Engineer: The target is a putative nucleic acid-binding PIN domain protein from Bernardetia: MNYILDTNILILLVKSKTFSEFFDQNYFSNSANTFFYTHITLGELDSISKQNQWGEKRLILLKNLLKGFNLVKSTSIDIVQNYGTIDAYSQGKLKNKPLPIGISARNMGKNDLWIAASTIVLKATLLTTDKDFDHLSPNFINIDLIDISTFY
The starting minibinder is: GSSSADDDFDDLDDEDDDDEDEDEEDRAAWLEFLQEIKQHAQEAIQEIKQYAGAGNPHVKEVIQFLEESLQVLKRMIQSLQ

Predicted structure:
Amino acid sequence: MNYILDTNILILLVKSKTFSEFFDQNYFSNSANTFFYTHITLGELDSISKQNQWGEKRLILLKNLLKGFNLVKSTSIDIVQNYGTIDAYSQGKLKNKPLPIGISARNMGKNDLWIAASTIVLKATLLTTDKDFDHLSPNFINIDLIDISTFY
Amino acid sequence: GSSSADDDFDDLDDEDDDDEDEDEEDRAAWLEFLQEIKQHAQEAIQEIKQYAGAGNPHVKEVIQFLEESLQVLKRMIQSLQ
């Protein structure tokens, strides 16, 4: 299965031994799985590492993880079209496809829109800790939502 | 992305922060990796620019978004040089 990892998953992989062991056992051990990230995630990780003053050991671990995973190499207008469709749908403004009853309209951030659109185009599963994508499943993307409370 | 995951899950030891010097070979490998990612981002922007017409405001918005992300990559590369 192809997974796109959001930024929080990569943060957990370098900060939580328990999560890293869980990820190894449930995802990385299966050779049929392939893991992707976008270059947007790289910029976010750089910012977070500086804000929280990550040490050399954690930075080396991060660099090794990123070199071992795959960059999403998407360049197509299809990502832009899906970006726009998801943005309109999330706001409840998509013609002929209203939000389901009980789901509130929202403005997704540009980073989240890009990651979701990339997930659609790659036909991947989004591995995330963030419930802000839930309204996109199952109609637009497949989501593997991890409850972080089990890894403290 | 969310910033919340960095708050309370620090059970991997980062206390060996006294590793003050990166191996020059590791720094060079990381720089080469970032240059490859930068090249990919530039190519993506150029491809999407071919669709920059009057009829699709999302193309212009995405180009601006990706150019901002490209500037982050350039600053990361500059800091290693």
What does the site look like?

Analyst: The binder's two helices lie across target Leu42, Leu66, Leu71, Val80, Tyr83 and Trp114, while its long acidic loop runs past target Lys15 and Arg58. Every structure and binding effect here is computed, not measured.

Engineer: Round one makes F33I, I37R, Y51G and L66E in the binder. Phe33 touches target Leu66 and Lys67, Ile37 target Leu42 and Leu71, Tyr51 target Ile77, and Leu66 target Trp114. Is binding better afterwards?

Analyst: No, it is predicted to be far worse, with no reliable placement of the binder. Charging two hydrophobic contacts and trimming two aromatics probably undermines the packing, though no replacement can be singled out.

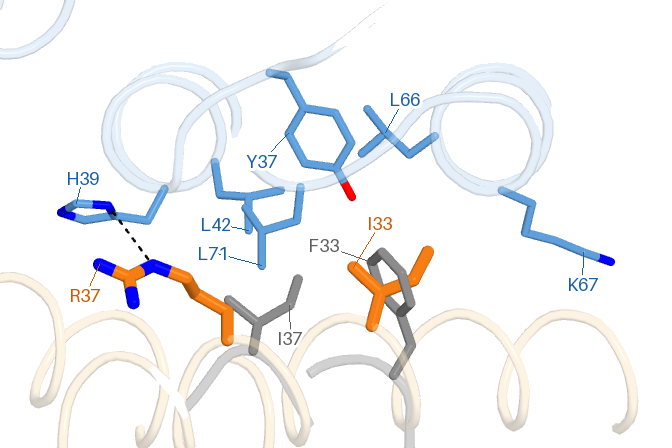
I37R and F33I near target Leu42, Leu66 and Leu71, with old side chains gray, new ones orange and target residues blue. These views use one predicted model apiece and draw its polar contacts as dashes; the description keeps to bonds found in a majority of the models.

Engineer: Next come S3L, D11L, E22P and L73S. Asp11 hydrogen-bonds to the backbone of target Lys15 and Lys17, and Glu22 pairs with target Lys63. Ser3 grazes target Asn8, and Leu73 target His39 and Leu42. What is the expected effect?

Analyst: Much weaker binding is expected. Leu11 only brushes target Lys15, and the other three have no lasting contact. Losing the loop's polar anchors may be responsible.

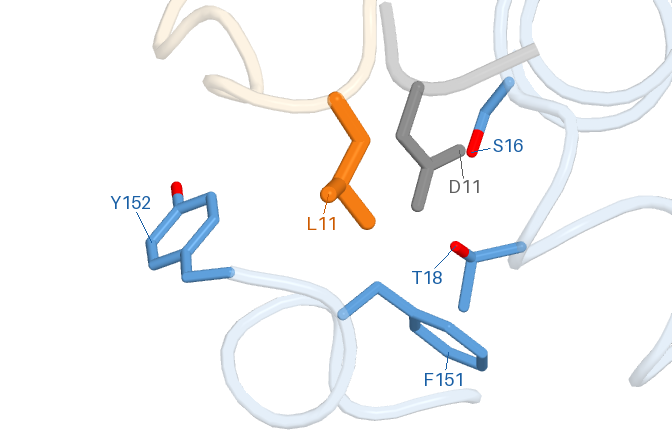
D11L near target Ser16 and Thr18, with the old binder overlaid on the new pose.

Engineer: Would D10E with E47R destabilise the complex? Asp10 forms a salt bridge with target Arg58, and Glu47 skims target Thr75 and Ser76.

Analyst: No, predicted stability stays about the same. Glu10 bridges both target Lys15 and Arg58 to no evident benefit, and Arg47 remains peripheral.

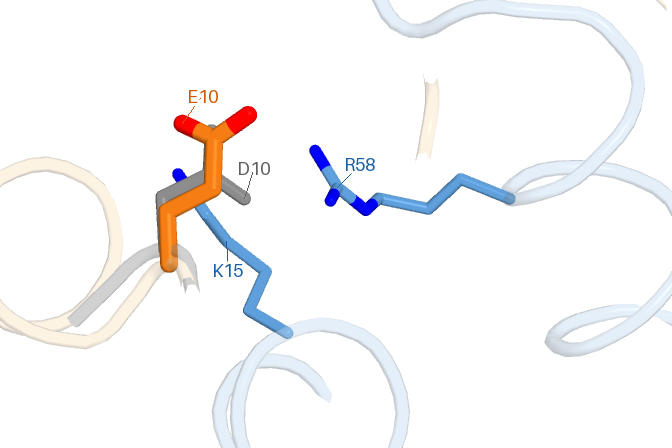
D10E with target Lys15 and Arg58.

Engineer: Take D13V and F65M. Asp13 grazes target Lys57, while Phe65 sits against target Ile40, Lys110, Asn111 and Trp114. Harmful or helpful?

Analyst: Neither, in the model. Val13 rests on target Lys57 and Arg58. Met65 keeps all those partners except Asn111, so a flexible hydrophobic chain seems an adequate substitute for the ring.

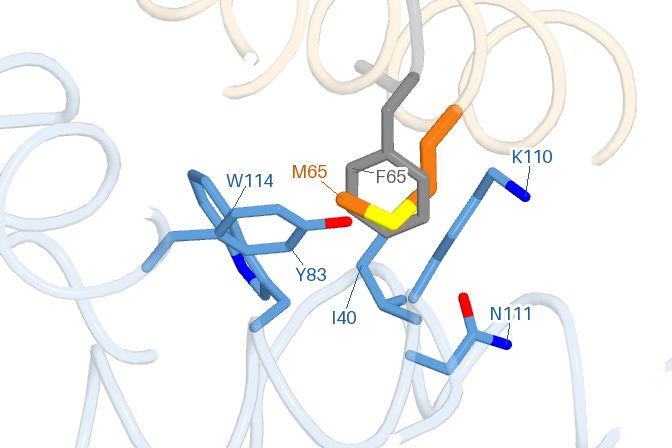
F65M among target Ile40, Lys110, Asn111 and Trp114.

Engineer: Trp30 contacts target Leu42, Lys63 and Leu66, and His58 target Gly84. True or false: W30Y with H58Q costs binding.

Analyst: False; predicted binding is retained. Tyr30 keeps only target Lys63, and Gln58 makes glancing contacts, so tryptophan's extra reach appears dispensable.

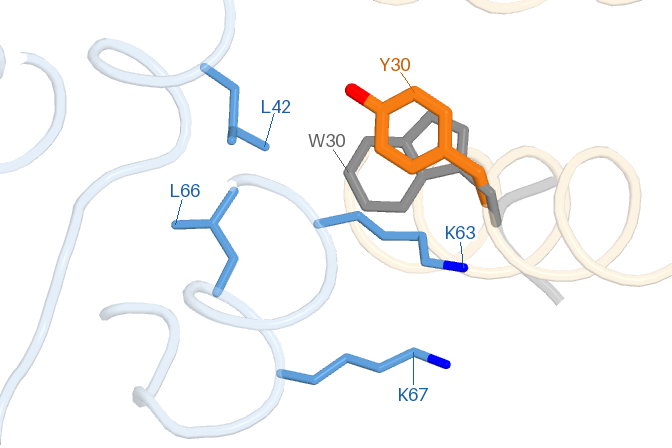
W30Y near target Leu42, Lys63 and Leu66.

Engineer: Does binding improve with F9A and D10G? Phe9 nestles against target Leu12, Ile148, Phe151 and Tyr152, and Asp10 has its bridge to target Arg58.

Analyst: No, the prediction is essentially unchanged. Both small residues merely brush target Lys15. The contacts don't explain why such losses are tolerated.

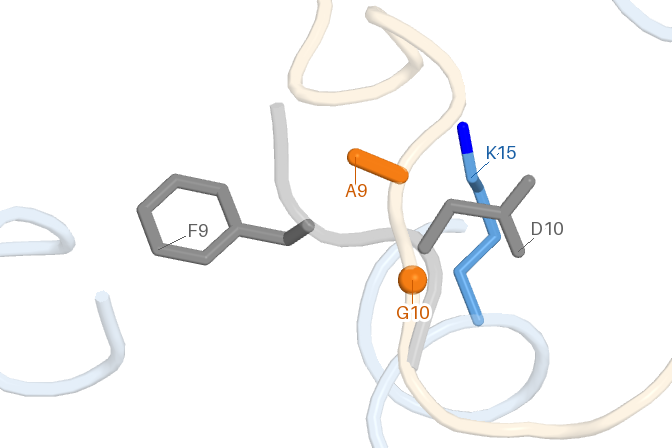
F9A and D10G near target Lys15, with the old binder overlaid on the new pose.

Engineer: What should I expect from A5H, A44N, V72T and L73I? Ala5 touches target Asn8, Ala44 has no stable partner, Val72 grazes target Gly43, and Leu73 target His39 and Leu42.

Analyst: Little effect on predicted binding. Asn44 hydrogen-bonds to target Ser76 and Ile73 meets target His39, while His5 and Thr72 make only light contact. These may be too marginal to matter.

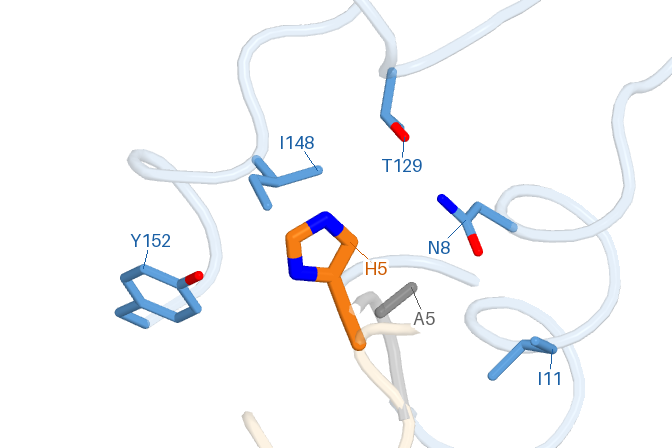
A5H near target Asn8 and Tyr152.

Engineer: Would S2L with H58T destabilise the complex? Ser2 has no lasting contact, and His58 lies on target Gly84.

Analyst: No, the complex is predicted to be stabilised, and this becomes the parent sequence. Leu2 reaches target Thr7 and Glu44, and Thr58 settles against target Tyr83. Either added packing could explain the gain.

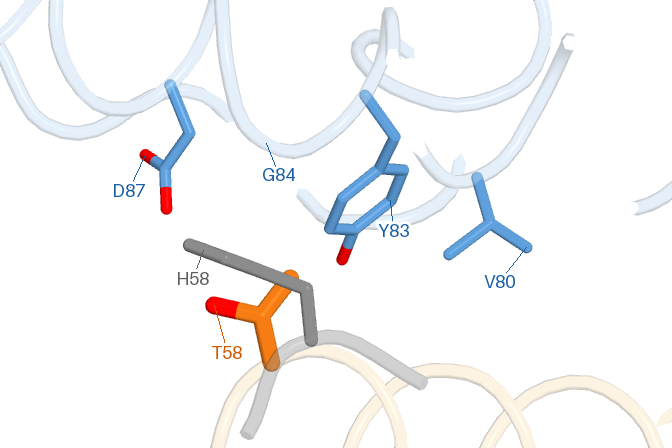
H58T near target Tyr83 and Gly84.

Engineer: Now S4G, F9R, E22M and A44M. Ser4 grazes target Asn8 and Ala44 target Ser76. Phe9 occupies the patch around target Phe151, and Glu22 pairs with target Lys63 but lies near target Glu56. Harmful or helpful?

Analyst: Helpful, by prediction, so all four enter the parent sequence. Met22 lies against target Glu56, Leu59 and Ile60, and Met44 against target His39, Ser76 and Trp114. Gly4 and Arg9 touch little. The pose shifts and the loop slides: binder Leu12 takes over Phe9's patch, and binder Glu15 now bonds to target Lys15's backbone. Added hydrophobic packing and relief of repulsion are plausible causes, but neither is isolated.

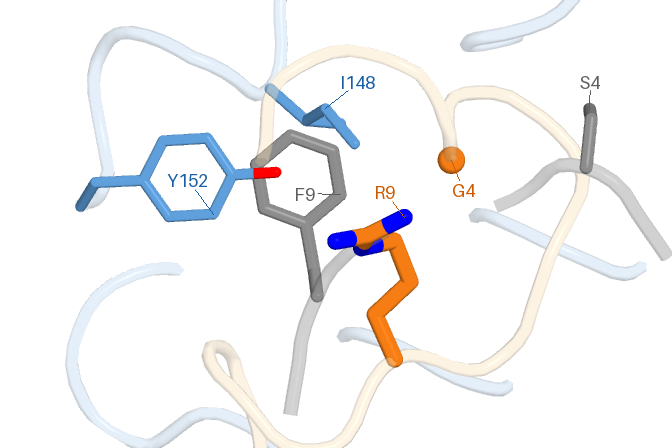
F9R and S4G near target Ile148 and Tyr152, with the old binder overlaid on the new pose.

Engineer: True or false: E15A with H40L costs binding. Glu15's backbone bonds to target Lys15 and Arg58. His40 lies on target Leu71 and Lys73 and bonds to target Val72's backbone.

Analyst: False; modelled binding holds. Ala15 keeps both bonds, which need no particular side chain. Leu40 loses its hydrogen bond but keeps the packing, which apparently suffices.

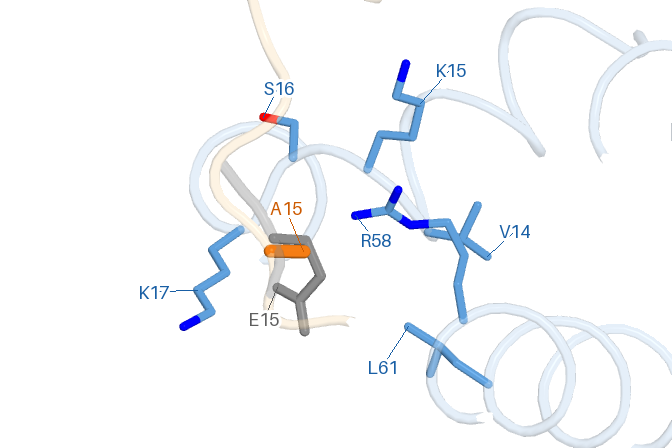
E15A beside target Lys15, Lys17 and Arg58.

Engineer: Is binding better with E15A, D23T, A52L and R75Q together? Glu15 has those backbone bonds, Asp23 bonds through its backbone to target Glu56 despite their like charges, and Ala52 and Arg75 lack steady partners.

Analyst: No, it is predicted to be about the same. Leu52 gains target Ile77 and Val80, while Ala15, Thr23 and Gln75 have no lasting contacts. New packing may offset a looser loop.

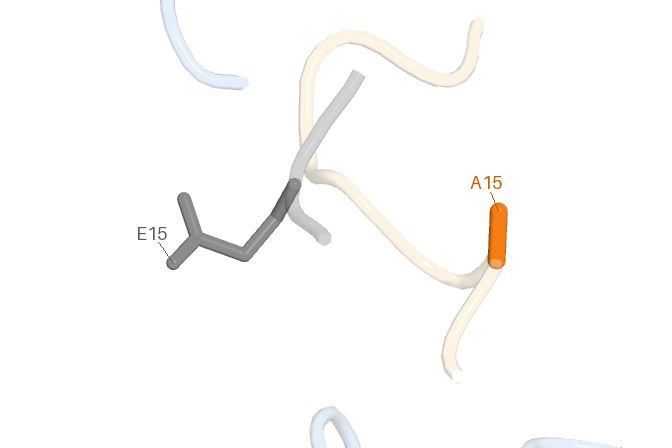
E15A, with the old binder overlaid on the new pose and no target residue close enough to draw.

Engineer: What is the expected effect of D6N, D16E, D26W and E47L? Asp6 is free, Asp16 pairs with target Lys57, and Asp26 touches target Ile60 near Glu56. Glu47 bonds to target Ser76 and touches Ile77.

Analyst: Binding is expected to diminish. The pose shifts, Glu16 switches to target Arg58, and Leu47 trades its hydrogen bond for contact with target Thr75. Trp26 still touches target Ile60, and Asn6 stays free. Disturbed polar contacts and lost loop packing on target Phe151 and Tyr152 may contribute.

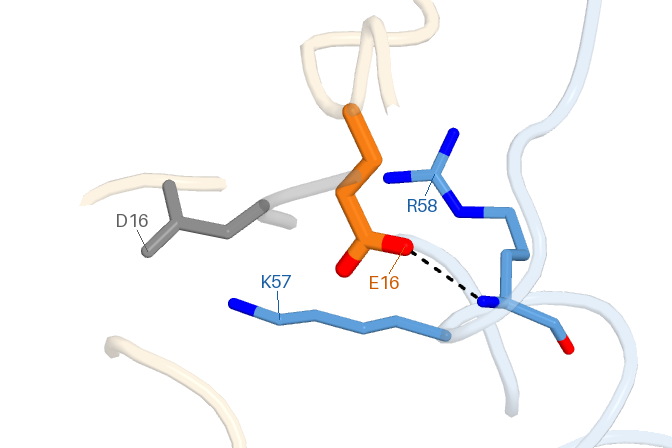
D16E near target Lys57 and Arg58, with the old binder overlaid on the new pose.

Engineer: Would E20N with F65D destabilise the complex? Glu20 sits near like-charged target Glu56, and Phe65 against target Ile40, Lys110, Asn111 and Trp114.

Analyst: Yes, severely, in the prediction. Asn20 only skims target Glu56. Asp65 bonds to target Tyr83 and Lys110 but abandons Ile40 and Trp114, and the pose shifts. Since methionine is tolerated there, lost hydrophobic packing is the likelier cause.

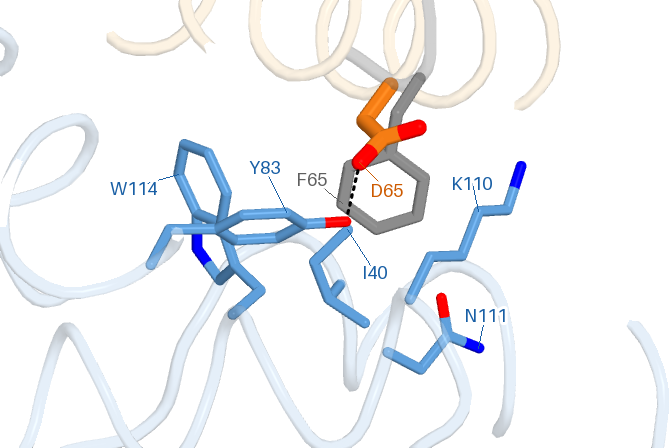
F65D among target Ile40, Tyr83, Lys110 and Trp114.

Engineer: Consider E15Q, W30Y, E61W and M76K. Glu15 has its backbone bonds, Trp30 now touches target Leu62 and Lys63, Glu61 bonds to target Tyr83, and Met76 rests on target Asp46. Harmful or helpful?

Analyst: Very harmful, as modelled. Gln15 keeps its bonds and Tyr30 keeps target Lys63. Trp61 loses the bond to target Tyr83, while Lys76 gains a salt bridge with target Asp46. Tyr30 is tolerated in the earlier parent sequence, so suspicion falls more on the other replacements.

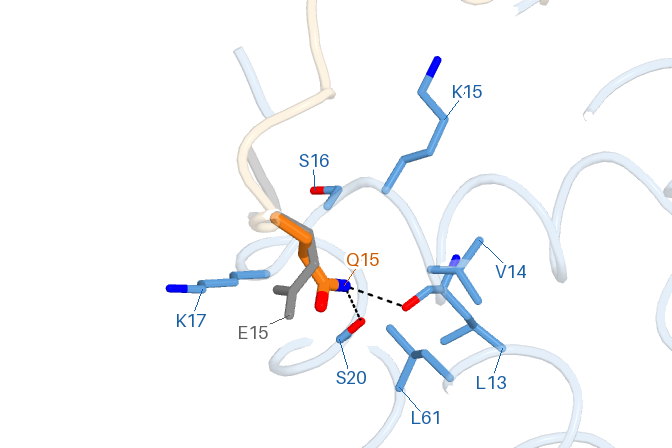
E15Q beside target Leu13, Val14 and Lys15.

Engineer: True or false: R9E with E15Q costs binding. Arg9 brushes target Lys15 and Tyr152, and Glu15 bonds to target Lys15 and Arg58.

Analyst: False; predicted binding is retained. Glu9 touches target Leu12, and Gln15 preserves the backbone bonds. That points to E61W or M76K for the previous round's loss.

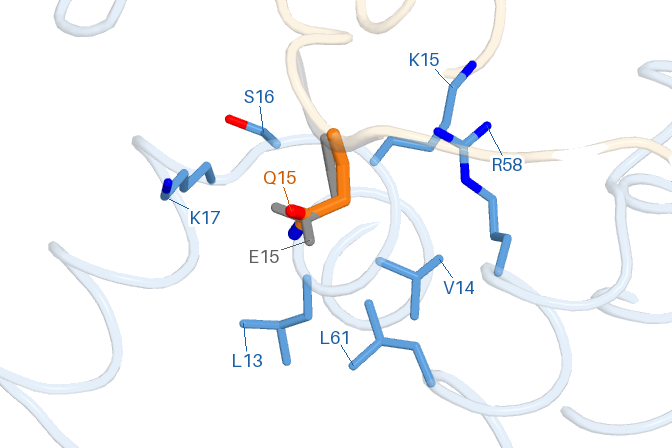
E15Q beside target Val14, Lys15 and Arg58.

Engineer: Is binding better after D17E, F33K, I37M and E61R? Asp17 bonds to the backbone of target Gly55 and Arg58, and pairs with Arg58's charge. Phe33 contacts target Leu66 and Lys67, Ile37 target His39, Leu42 and Leu71, and Glu61 target Tyr83 and Lys110.

Analyst: No, it is predicted to be far worse, and the pose shifts. Glu17 and Arg61 lose steady contact, and Lys33 only grazes the target, though Met37 keeps target Leu42 and Leu71. Several anchors go together, and the new positive charges may suit the nearby target lysines poorly.

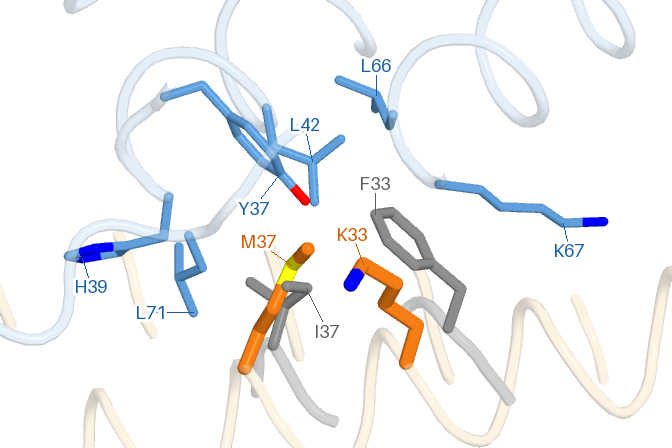
I37M and F33K near target Tyr37, Leu42, Leu66 and Leu71.

Engineer: Which design is best overall?

Analyst: The round nine parent sequence, carrying S2L, S4G, F9R, E22M, A44M and H58T. Its interface is confidently modelled, and it is predicted to bind far better than the start: GLSGADDDRDDLDDEDDDDEDMDEEDRAAWLEFLQEIKQHAQEMIQEIKQYAGAGNPTVKEVIQFLEESLQVLKRMIQSLQ

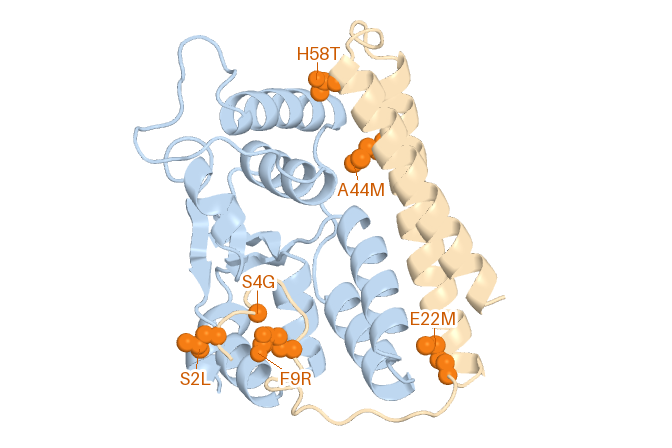
The final complex, with the target pale blue, the binder pale orange and changed side chains as orange spheres.

Engineer: What does this target want from a binder?

Analyst: The predictions favor hydrophobic side chains at binder positions 33 and 37, facing target Leu66, Leu42 and Leu71, and at 65 and 66, against target Trp114. Methionines at 22 and 44 and threonine at 58 accompany the gains, without individual proof.

They also favor an acidic loop along target Lys15, Lys57 and Arg58, including binder Asp17, and keeping binder Glu61 beside target Tyr83. Binder positions 9 and 15 are tolerant. Avoid charging the hydrophobic contacts: aspartate at 65 and lysine at 76 each gain a salt bridge, yet both appear in designs predicted to bind far worse.